Student: A glutamate on one helix of our target, a DUF302 domain-containing protein from Halomonas sp., meets both CDR2 and CDR3 of a 121-residue nanobody.

The target sequence is: MSWLLEALREAVEAEGMFIVTEAGPTEAAANRGVVIPGNRVIGVFRNDYAVEILRLSVPAMVEAPIRFYVTENEDGSATPSWKTPSHVLAPYLEEGGDALAEIGHELDAVFDAIAHRAVERID

The starting nanobody, our first baseline, is: QVQLVESGGGSVQAGGSLRLSCAASGVTVSKLRIGWFRQAPGKQREFVAAIFSSAGSTYYADSVKGRFTITRDNAKNTMYLQMDSLKPEDTAVYYCNARPLGSFSPEYYYWGQGTQVTVSS

The predicted pose of the binder on its target:
Amino acid sequence: MSWLLEALREAVEAEGMFIVTEAGPTEAAANRGVVIPGNRVIGVFRNDYAVEILRLSVPAMVEAPIRFYVTENEDGSATPSWKTPSHVLAPYLEEGGDALAEIGHELDAVFDAIAHRAVERID
Amino acid sequence: QVQLVESGGGSVQAGGSLRLSCAASGVTVSKLRIGWFRQAPGKQREFVAAIFSSAGSTYYADSVKGRFTITRDNAKNTMYLQMDSLKPEDTAVYYCNARPLGSFSPEYYYWGQGTQVTVSS
């Protein structure tokens, strides 16, 4: 669990993005005596993308930061998952058009690169 | 300096196929968002297709979806647009365009000179 989180943090920075939020119930639950598997949400952001999205659809900004999800498997390994940015932005395409759709697909490539880099580092 | 050179345009009958190439120099295509735009006489330039730097993520305008395929050859530093089932309304000058990921200011946009595609009925 912790190795994938560190690899993911390093991969986000290596791909030119920033982590702006982290949240998860696991540590807080443990502090009150409840043990659950590792569970973490990682919010990924870059101002250049945010400003361009805002120019195309103000409501779409509610989706920022777009997030990776890291869950602990039964064998102690960890799994990264995410909704693709193109899927996340899809509800706003009537307003944002092809320009917003392009940004979504561009970010799909960025998120995929982050995930591949993170997985290769822990192998 | 970044240069994009289009090739592969020409004349074809409706229903036919063409393959456009965009050869890049001064930059590595795997680090760019690269796309195709087209402009028919008397019309505004319109988006056709784009391919993004990693994993081969692609996006197509509705008017060409299912008929056109964009691909990238990193070894040749070249991007391709395979155009199948061509229609007269696909007649236009096709422009290759590139920019770095996350760059939206005009000074970071690079355009080719264009290649003519003519589809006759």
């Amino acid at each position: 669990m912790s190795w994938l989180l560190e690899a993911l943090r390093e991969a986000v920075e290596a791909e030119g993005m920033f982590i702006v939020t982290e949240a998860g119930p696991t540590e807080a639950a443990a502090n009150r005596g409840v043990v659950i598997p590792g569970n973490r949400v990682i919010g990924v952001f870059r101002n250049d993308y945010a400003v361009e999205i805002l120019r195309l659809s103000v409501p779409a900004m509610v989706e920022a930061p777009i997030r990776f999800y890291v869950t602990e498997n039964e064998d102690g390994s960890a799994t990264p998952s995410w909704k693709t940015p193109s899927h996340v932005l899809a509800p706003y395409l009537e307003e944002g058009g092809d320009a917003l759709a392009e940004i979504g697909h561009e970010l799909d490539a960025v998120f995929d690169a982050i995930a591949h880099r993170a997985v290769e580092r822990i192998d | 300096q970044v240069q994009l050179v289009e090739s592969g345009g020409g004349s074809v009958q409706a229903g036919g196929s063409l393959r456009l190439s965009c050869a890049a120099s001064g930059v590595t295509v795997s680090k760019l968002r690269i796309g195709w735009f087209r402009q028919a006489p008397g019309k505004q330039r319109e988006f056709v297709a784009a391919i993004f730097s990693s994993a081969g993520s692609t996006y197509y305008a509705d008017s060409v979806k299912g008929r056109f395929t964009i691909t990238r050859d990193n070894a040749k530093n070249t991007m391709y647009l395979q155009m199948d089932s061509l229609k007269p309304e696909d007649t236009a000058v096709y422009y290759c365009n590139a920019r770095p990921l996350g760059s939206f200011s005009p000074e970071y946009y690079y355009w080719g000179q264009g290649t003519q595609v003519t589809v006759s009925s």

What surrounds that glutamate?

Tutor: It is Glu106, numbering sequentially along each chain rather than by an antibody scheme. Every structure and binding outcome here is a prediction, with no experimental measurement behind it.

In the binder's CDR3, Arg99 forms a salt bridge with Glu106, Leu101 rests against it, and the Gly102 backbone hydrogen-bonds to it and to target Tyr49. Binder Phe104 lies against target Tyr49, Glu52 and Ile103. From CDR2, Phe52, Ser57 and Tyr59 cover the target's helical surface between Asp98 and Ala109, while Arg33 in CDR1 pairs with target Glu102.

Student: Does Thr58Gln together with Gly102Leu raise the nanobody's binding?

Tutor: It doesn't; it lowers predicted binding, so the baseline stays. Binder Thr58 only grazes target His105, whereas Gly102 bonds to the target through its backbone. The mutant has no reliable pose, so contacts cannot tell us which larger side chain is responsible.

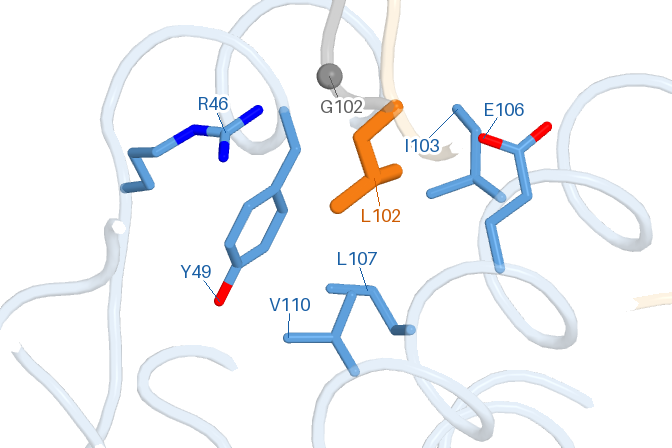
Gly102Leu is shown near target Tyr49, Glu106 and Leu107, with the old residue gray, the new one orange and target residues blue. Here and below, any dashes link polar atoms that lie close in one sampled model; some don't hold up in repeat predictions, and the text doesn't count them.

Student: Do Arg99Gly and Phe104Leu damage binding?

Tutor: They do; predicted binding suffers badly, and no dependable pose emerges. Glycine cannot replace arginine's salt bridge to target Glu106, and leucine lacks the flat ring that meets target Tyr49, Glu52 and Ile103. Either loss could matter.

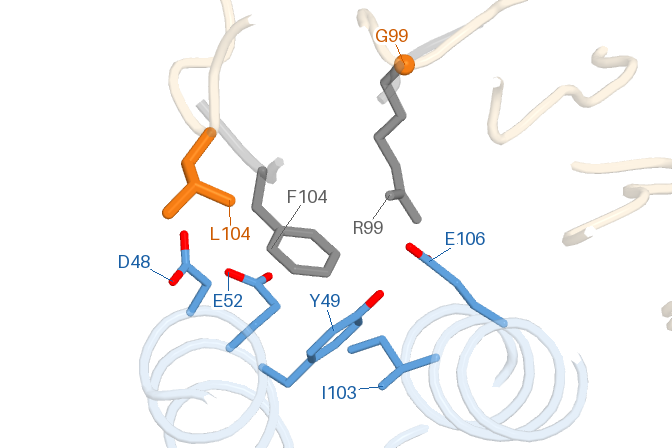
Phe104Leu and Arg99Gly are laid onto the baseline pose beside target Tyr49, Glu52, Ile103 and Glu106.

Student: Would Val29Leu, Phe52Tyr, Ser54Asp and Gly102Leu be worth keeping as a set?

Tutor: Yes, predicted binding improves greatly, and this becomes the baseline. Binder Tyr52 keeps the ring contacts with target Glu102, His105 and Glu106 and adds a hydrogen bond to Glu102, as its hydroxyl allows. Binder Leu102 settles against target Glu106 and Leu107, its backbone now bonding to Arg46 and Glu106.

Binder positions 29 and 54 make no lasting contact before or after. Meanwhile, Ser57 loses its bond to the backbone of target His105, and Tyr59 its contact with target Glu102. Leucine at 102 is evidently acceptable in this company, but this mutant cannot apportion credit.

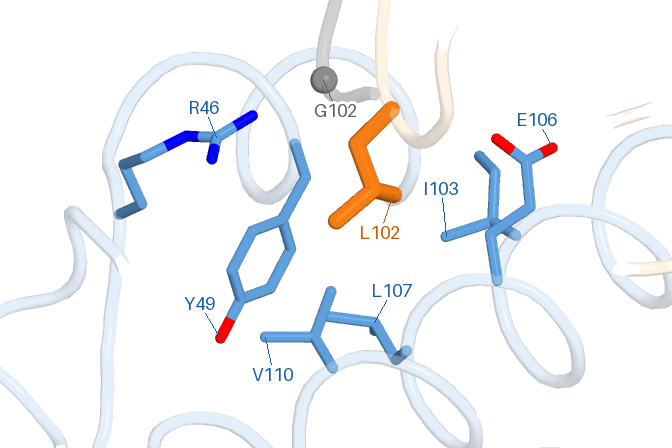
Gly102Leu appears among target Arg46, Tyr49, Glu106 and Leu107.

Student: Consider Thr28Ile with Arg99Lys. Does the pair raise, lower or preserve binding?

Tutor: It raises it in the model, and both changes join the baseline. Lysine keeps the positive charge and the salt bridge to target Glu106, while binder position 28 has no steady contact either way. Binder Leu101 and Leu102 now reach target Val110, and Leu102 also meets Tyr49. Perhaps lysine lets the loop sit more snugly, though neither change is tested alone.

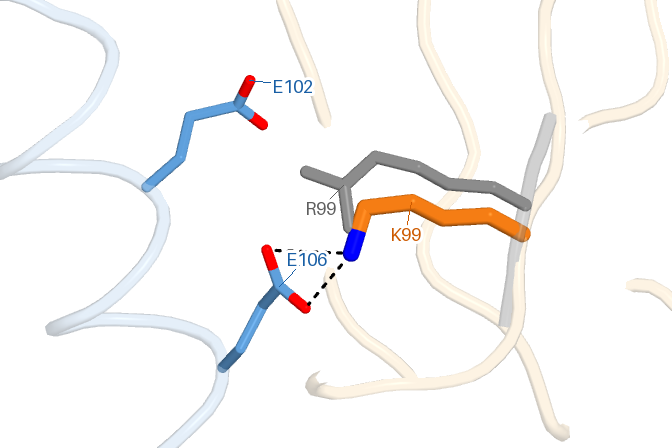
Arg99Lys is drawn with target Glu102 and Glu106.

Student: Does the Leu102Gly mutant retain, exceed or fall short of the baseline's binding?

Tutor: It is predicted to fall far short, and it cannot be placed reliably. This single change isolates the binder's leucine, which touches target Tyr49, Glu106, Leu107 and Val110. Glycine still has a backbone to offer, so the likely loss is the side chain covering that largely hydrophobic patch.

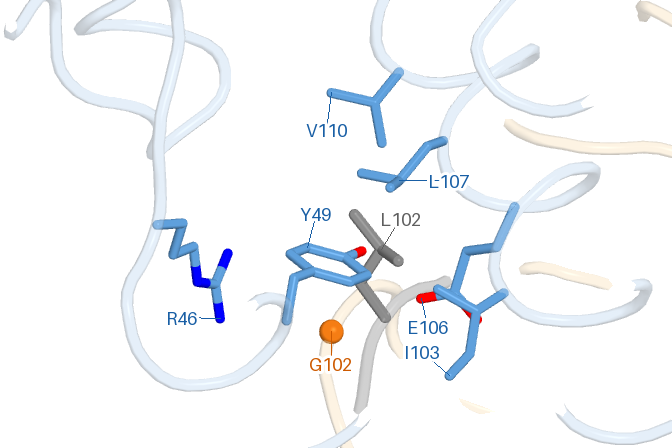
Leu102Gly is shown beside target Tyr49, Glu106, Leu107 and Val110.

Student: Does pairing Tyr52Phe with Leu102Gly raise binding?

Tutor: It doesn't; computed binding drops far below the baseline. This time there is a pose to read. Binder Gly102 makes backbone bonds to target Arg46, Tyr49 and Glu106, but leucine's packing is gone, and binder Phe52 keeps its ring contacts without the bond to target Glu102. Binder Arg33, Leu101 and Phe104 also lose touch with target Glu106, Val110 and Ile103, respectively. Backbone bonds apparently cannot make up for all this.

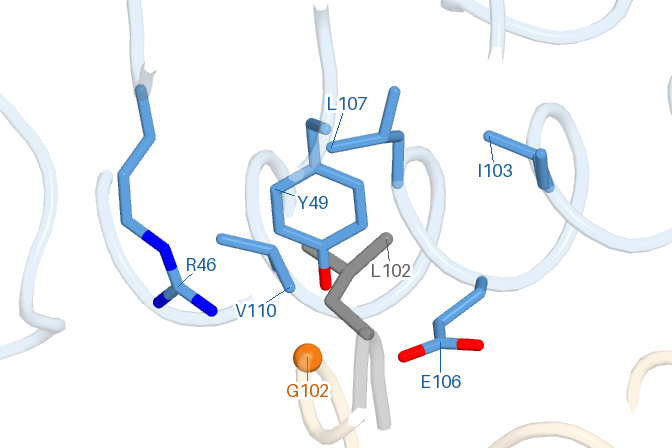
Leu102Gly is pictured with target Arg46, Tyr49, Ile103 and Glu106.

Student: Does Pro100Glu damage binding?

Tutor: It does; modelled binding suffers severely. Both residues merely brush target Glu106, and binder Leu102 even gains packing against target Arg46, so the contacts don't explain it. Proline may hold CDR3 in shape, or a new negative charge may be unwelcome beside an acidic helix.

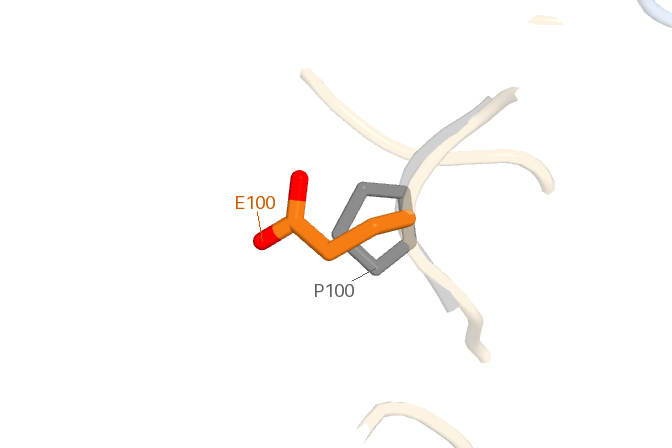
Pro100Glu appears with no target residue near enough to draw.

Student: If Tyr52Phe and Leu101Gln were adopted, would they be worth keeping?

Tutor: No, predicted binding declines steeply, leaving no trustworthy pose. Phenylalanine lacks the hydroxyl for bonding to target Glu102, and glutamine puts a polar amide where leucine lies against target Glu106 and Val110. Both are plausible costs, and we cannot separate them.

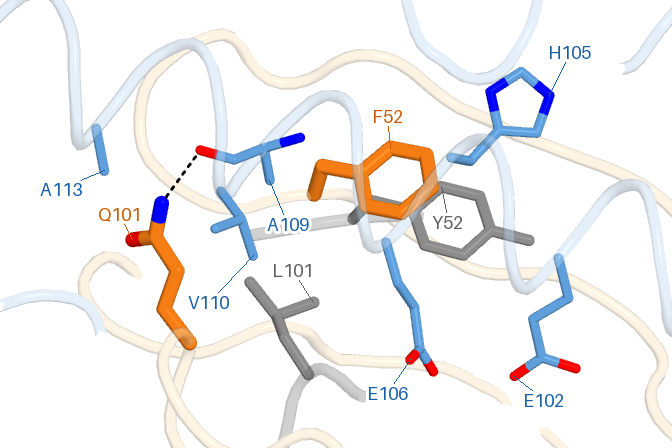
Tyr52Phe and Leu101Gln are shown along target Glu102, His105, Glu106 and Val110.

Student: Consider Tyr52Phe, Lys99Arg, Leu101Pro and Leu102Gly. Do they raise, lower or preserve binding?

Tutor: They lower it sharply in the prediction, and the mutant's placement is uncertain. Three changes restore starting residues, while proline shortens the side chain at binder position 101 and restricts its backbone. Removing both leucines probably uncovers target Leu107 and Val110.

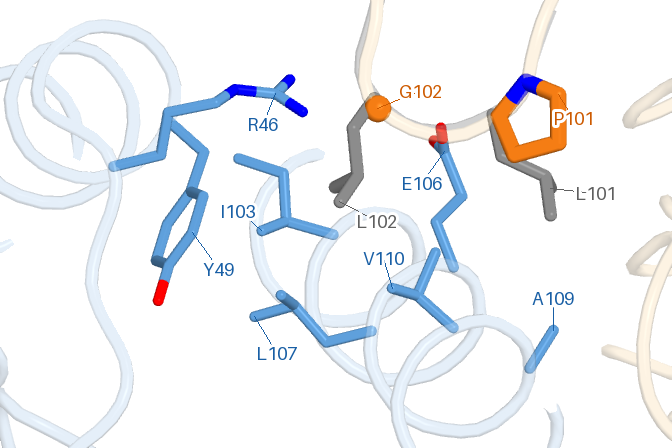
Leu102Gly and Leu101Pro are overlaid on the baseline pose near target Tyr49, Glu106, Leu107 and Val110.

Student: Does a mutant with Tyr52Arg, Ser57Ala, Leu101Ile and Leu102Ile match, exceed or fall short of the baseline?

Tutor: Its expected binding falls far short, with no convincing pose. Arginine might seem suited to target Glu102 and Glu106, but it sacrifices tyrosine's ring. Isoleucine stays hydrophobic yet branches nearer the backbone, which may spoil the fit of either leucine. Binder Ser57 by now only skims target His105. No single change can be blamed.

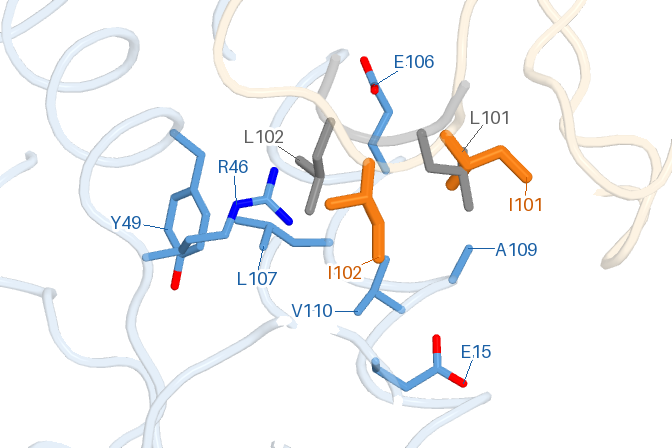
Leu102Ile and Leu101Ile are laid onto the baseline pose by target Tyr49, Glu106, Leu107 and Val110.

Student: Does Leu102Trp raise binding?

Tutor: It doesn't; it greatly lowers predicted binding, and the model finds no reliable pose. Tryptophan is hydrophobic too, but its rigid double ring may be too large for the space leucine occupies among target Tyr49, Leu107 and Val110. Since glycine also fares poorly, size and shape both seem to count.

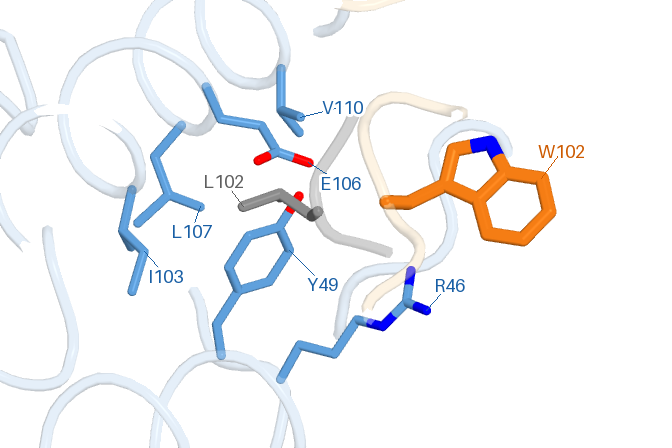
Leu102Trp is drawn among target Arg46, Tyr49, Leu107 and Val110.

Student: Does Ser53Gly damage binding?

Tutor: It doesn't; predicted binding improves, and this mutant becomes the baseline. Ser53, in CDR2, has only a glancing contact with target Ala109, and glycine has no steady one. However, binder Leu101 now reaches Ala109. Removing serine's side chain may make room or let the loops adjust, so the benefit looks indirect.

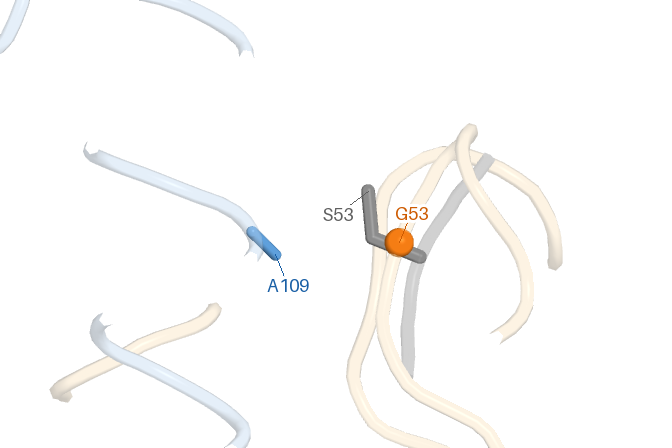
Ser53Gly is shown next to target Ala109.

Student: Would Tyr59Val with Leu102Asn be worth keeping?

Tutor: No, computed binding declines heavily, and the pose is unresolved. Binder Tyr59 hydrogen-bonds to target Asp98 and lies against Asp98, Ala101 and His105; valine has neither its reach nor its hydroxyl. Asparagine is near leucine's size but polar, probably a poor match for target Leu107 and Val110. Either change could account for the drop.

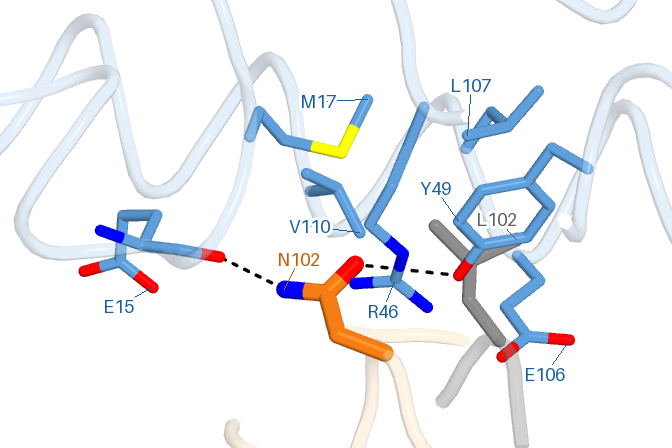
Leu102Asn appears with target Arg46, Tyr49, Leu107 and Val110.

Student: Consider Gly53Val, Leu102Arg, Ser103Tyr and Phe104His. Is binding raised, lowered or preserved?

Tutor: It is predicted to be much lower. Without a credible pose, the reasons are guesses. Valine adds bulk where removing it helps, arginine brings charge to the hydrophobic patch, and tyrosine enlarges a residue that scarcely meets target Glu106. Histidine offers a smaller, more polar ring where binder Phe104 contacts target Asp48, Tyr49, Glu52 and Ile103.

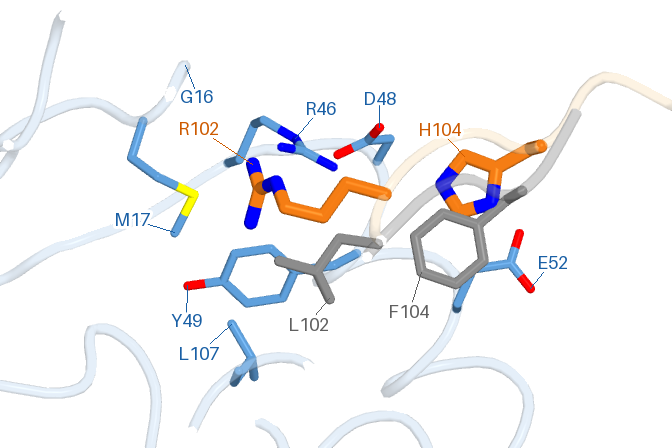
Leu102Arg and Phe104His are overlaid on the baseline pose near target Arg46, Asp48, Tyr49, Glu52 and Leu107.

Student: Does the mutant with Tyr52Trp and Phe104Leu retain, exceed or fall short of baseline binding?

Tutor: It falls far short in the model and has no settled placement. Tryptophan may crowd target Glu102, His105 and Glu106, where tyrosine fits. Phe104Leu again accompanies a large loss, but again with a partner, so the need for a ring there remains an inference.

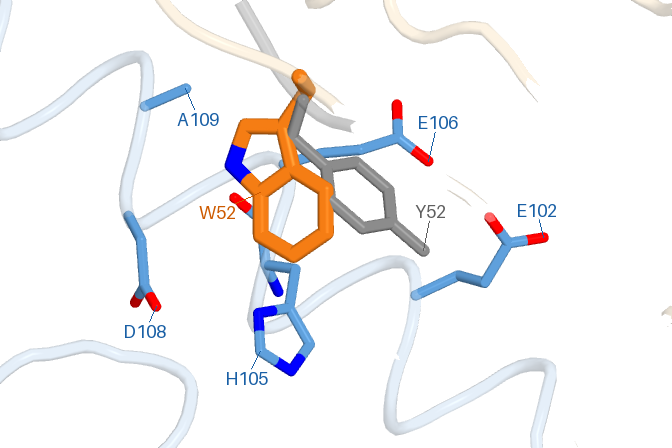
Tyr52Trp is laid onto the baseline pose beside target Glu102, His105 and Glu106.

Student: Does Leu101Arg raise binding?

Tutor: It doesn't; predicted binding drops steeply, with no dependable pose. Although target Glu106 is nearby, binder Leu101 also covers target Ala109 and Val110. That nonpolar surface probably suits leucine better than a long, charged side chain. An acidic helix need not welcome positive charge everywhere.

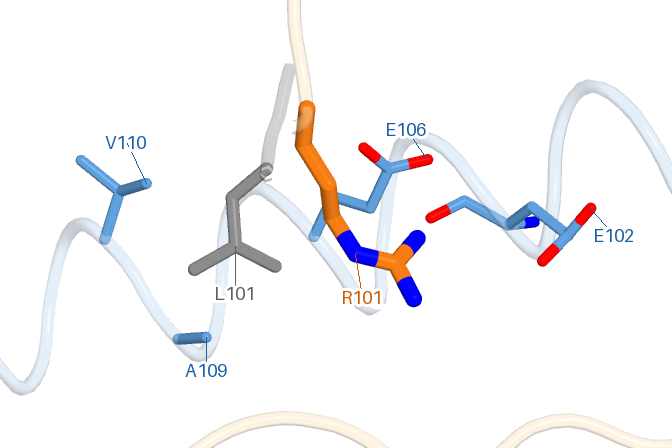
Leu101Arg is overlaid on the baseline pose by target Glu102, Glu106, Ala109 and Val110.

Student: With Gly53 now in the baseline, do Tyr52Phe, Lys99Arg, Leu101Pro and Leu102Gly damage binding?

Tutor: They do; predicted binding again suffers badly, though now the contacts are readable. Binder Arg99 keeps the salt bridge to target Glu106, but Phe52 loses the bond to target Glu102. Binder Pro101 gives up target Ala109 and Val110 and only grazes Arg46, Tyr49 and Glu106. Binder Gly102 is left with backbone bonds to target Tyr49 and Glu106. Lost hydrophobic packing is probably much of the cost.

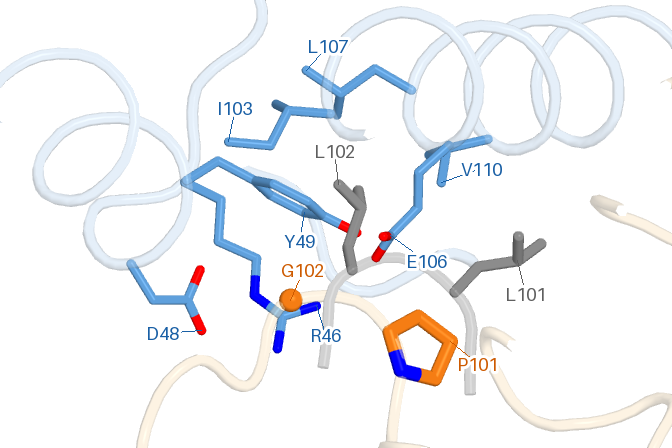
Leu102Gly and Leu101Pro are shown with target Arg46, Tyr49, Glu106, Leu107 and Val110.

Student: Which design comes out best overall?

Tutor: The baseline carrying Thr28Ile, Val29Leu, Phe52Tyr, Ser53Gly, Ser54Asp, Arg99Lys and Gly102Leu. It is predicted to bind far better than the start, with a confidently modelled interface.

Its sequence is: QVQLVESGGGSVQAGGSLRLSCAASGVILSKLRIGWFRQAPGKQREFVAAIYGDAGSTYYADSVKGRFTITRDNAKNTMYLQMDSLKPEDTAVYYCNAKPLLSFSPEYYYWGQGTQVTVSS

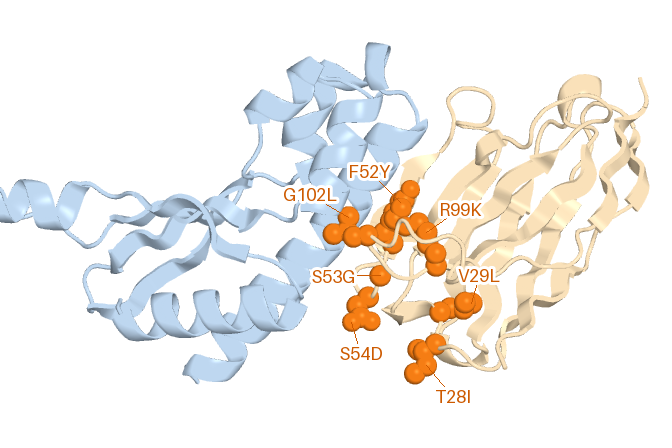
The whole final complex shows the target in pale blue and the binder in pale orange, with side chains that differ from the start as orange spheres.

Student: What does this target want from a binder?

Tutor: The predictions favor leucines at binder positions 101 and 102, together covering target Tyr49, Leu107, Ala109 and Val110 around Glu106. Single changes support both, along with proline at 100 and glycine at 53.

The favored design also places positive charges, Arg33 and Lys99, opposite target Glu102 and Glu106. Its Tyr52 and Tyr59 combine ring packing with hydrogen bonds to target Glu102 and Asp98, both of which its framework Phe47 also touches, and its Phe104 sets a ring against target Tyr49 and Ile103. These preferences are less certain, resting on contacts or combined changes.

In the binder, the predictions argue against glycine or tryptophan at 102, arginine at 101 and glutamate at 100, and more tentatively against replacing the aromatic residues at 52, 59 and 104.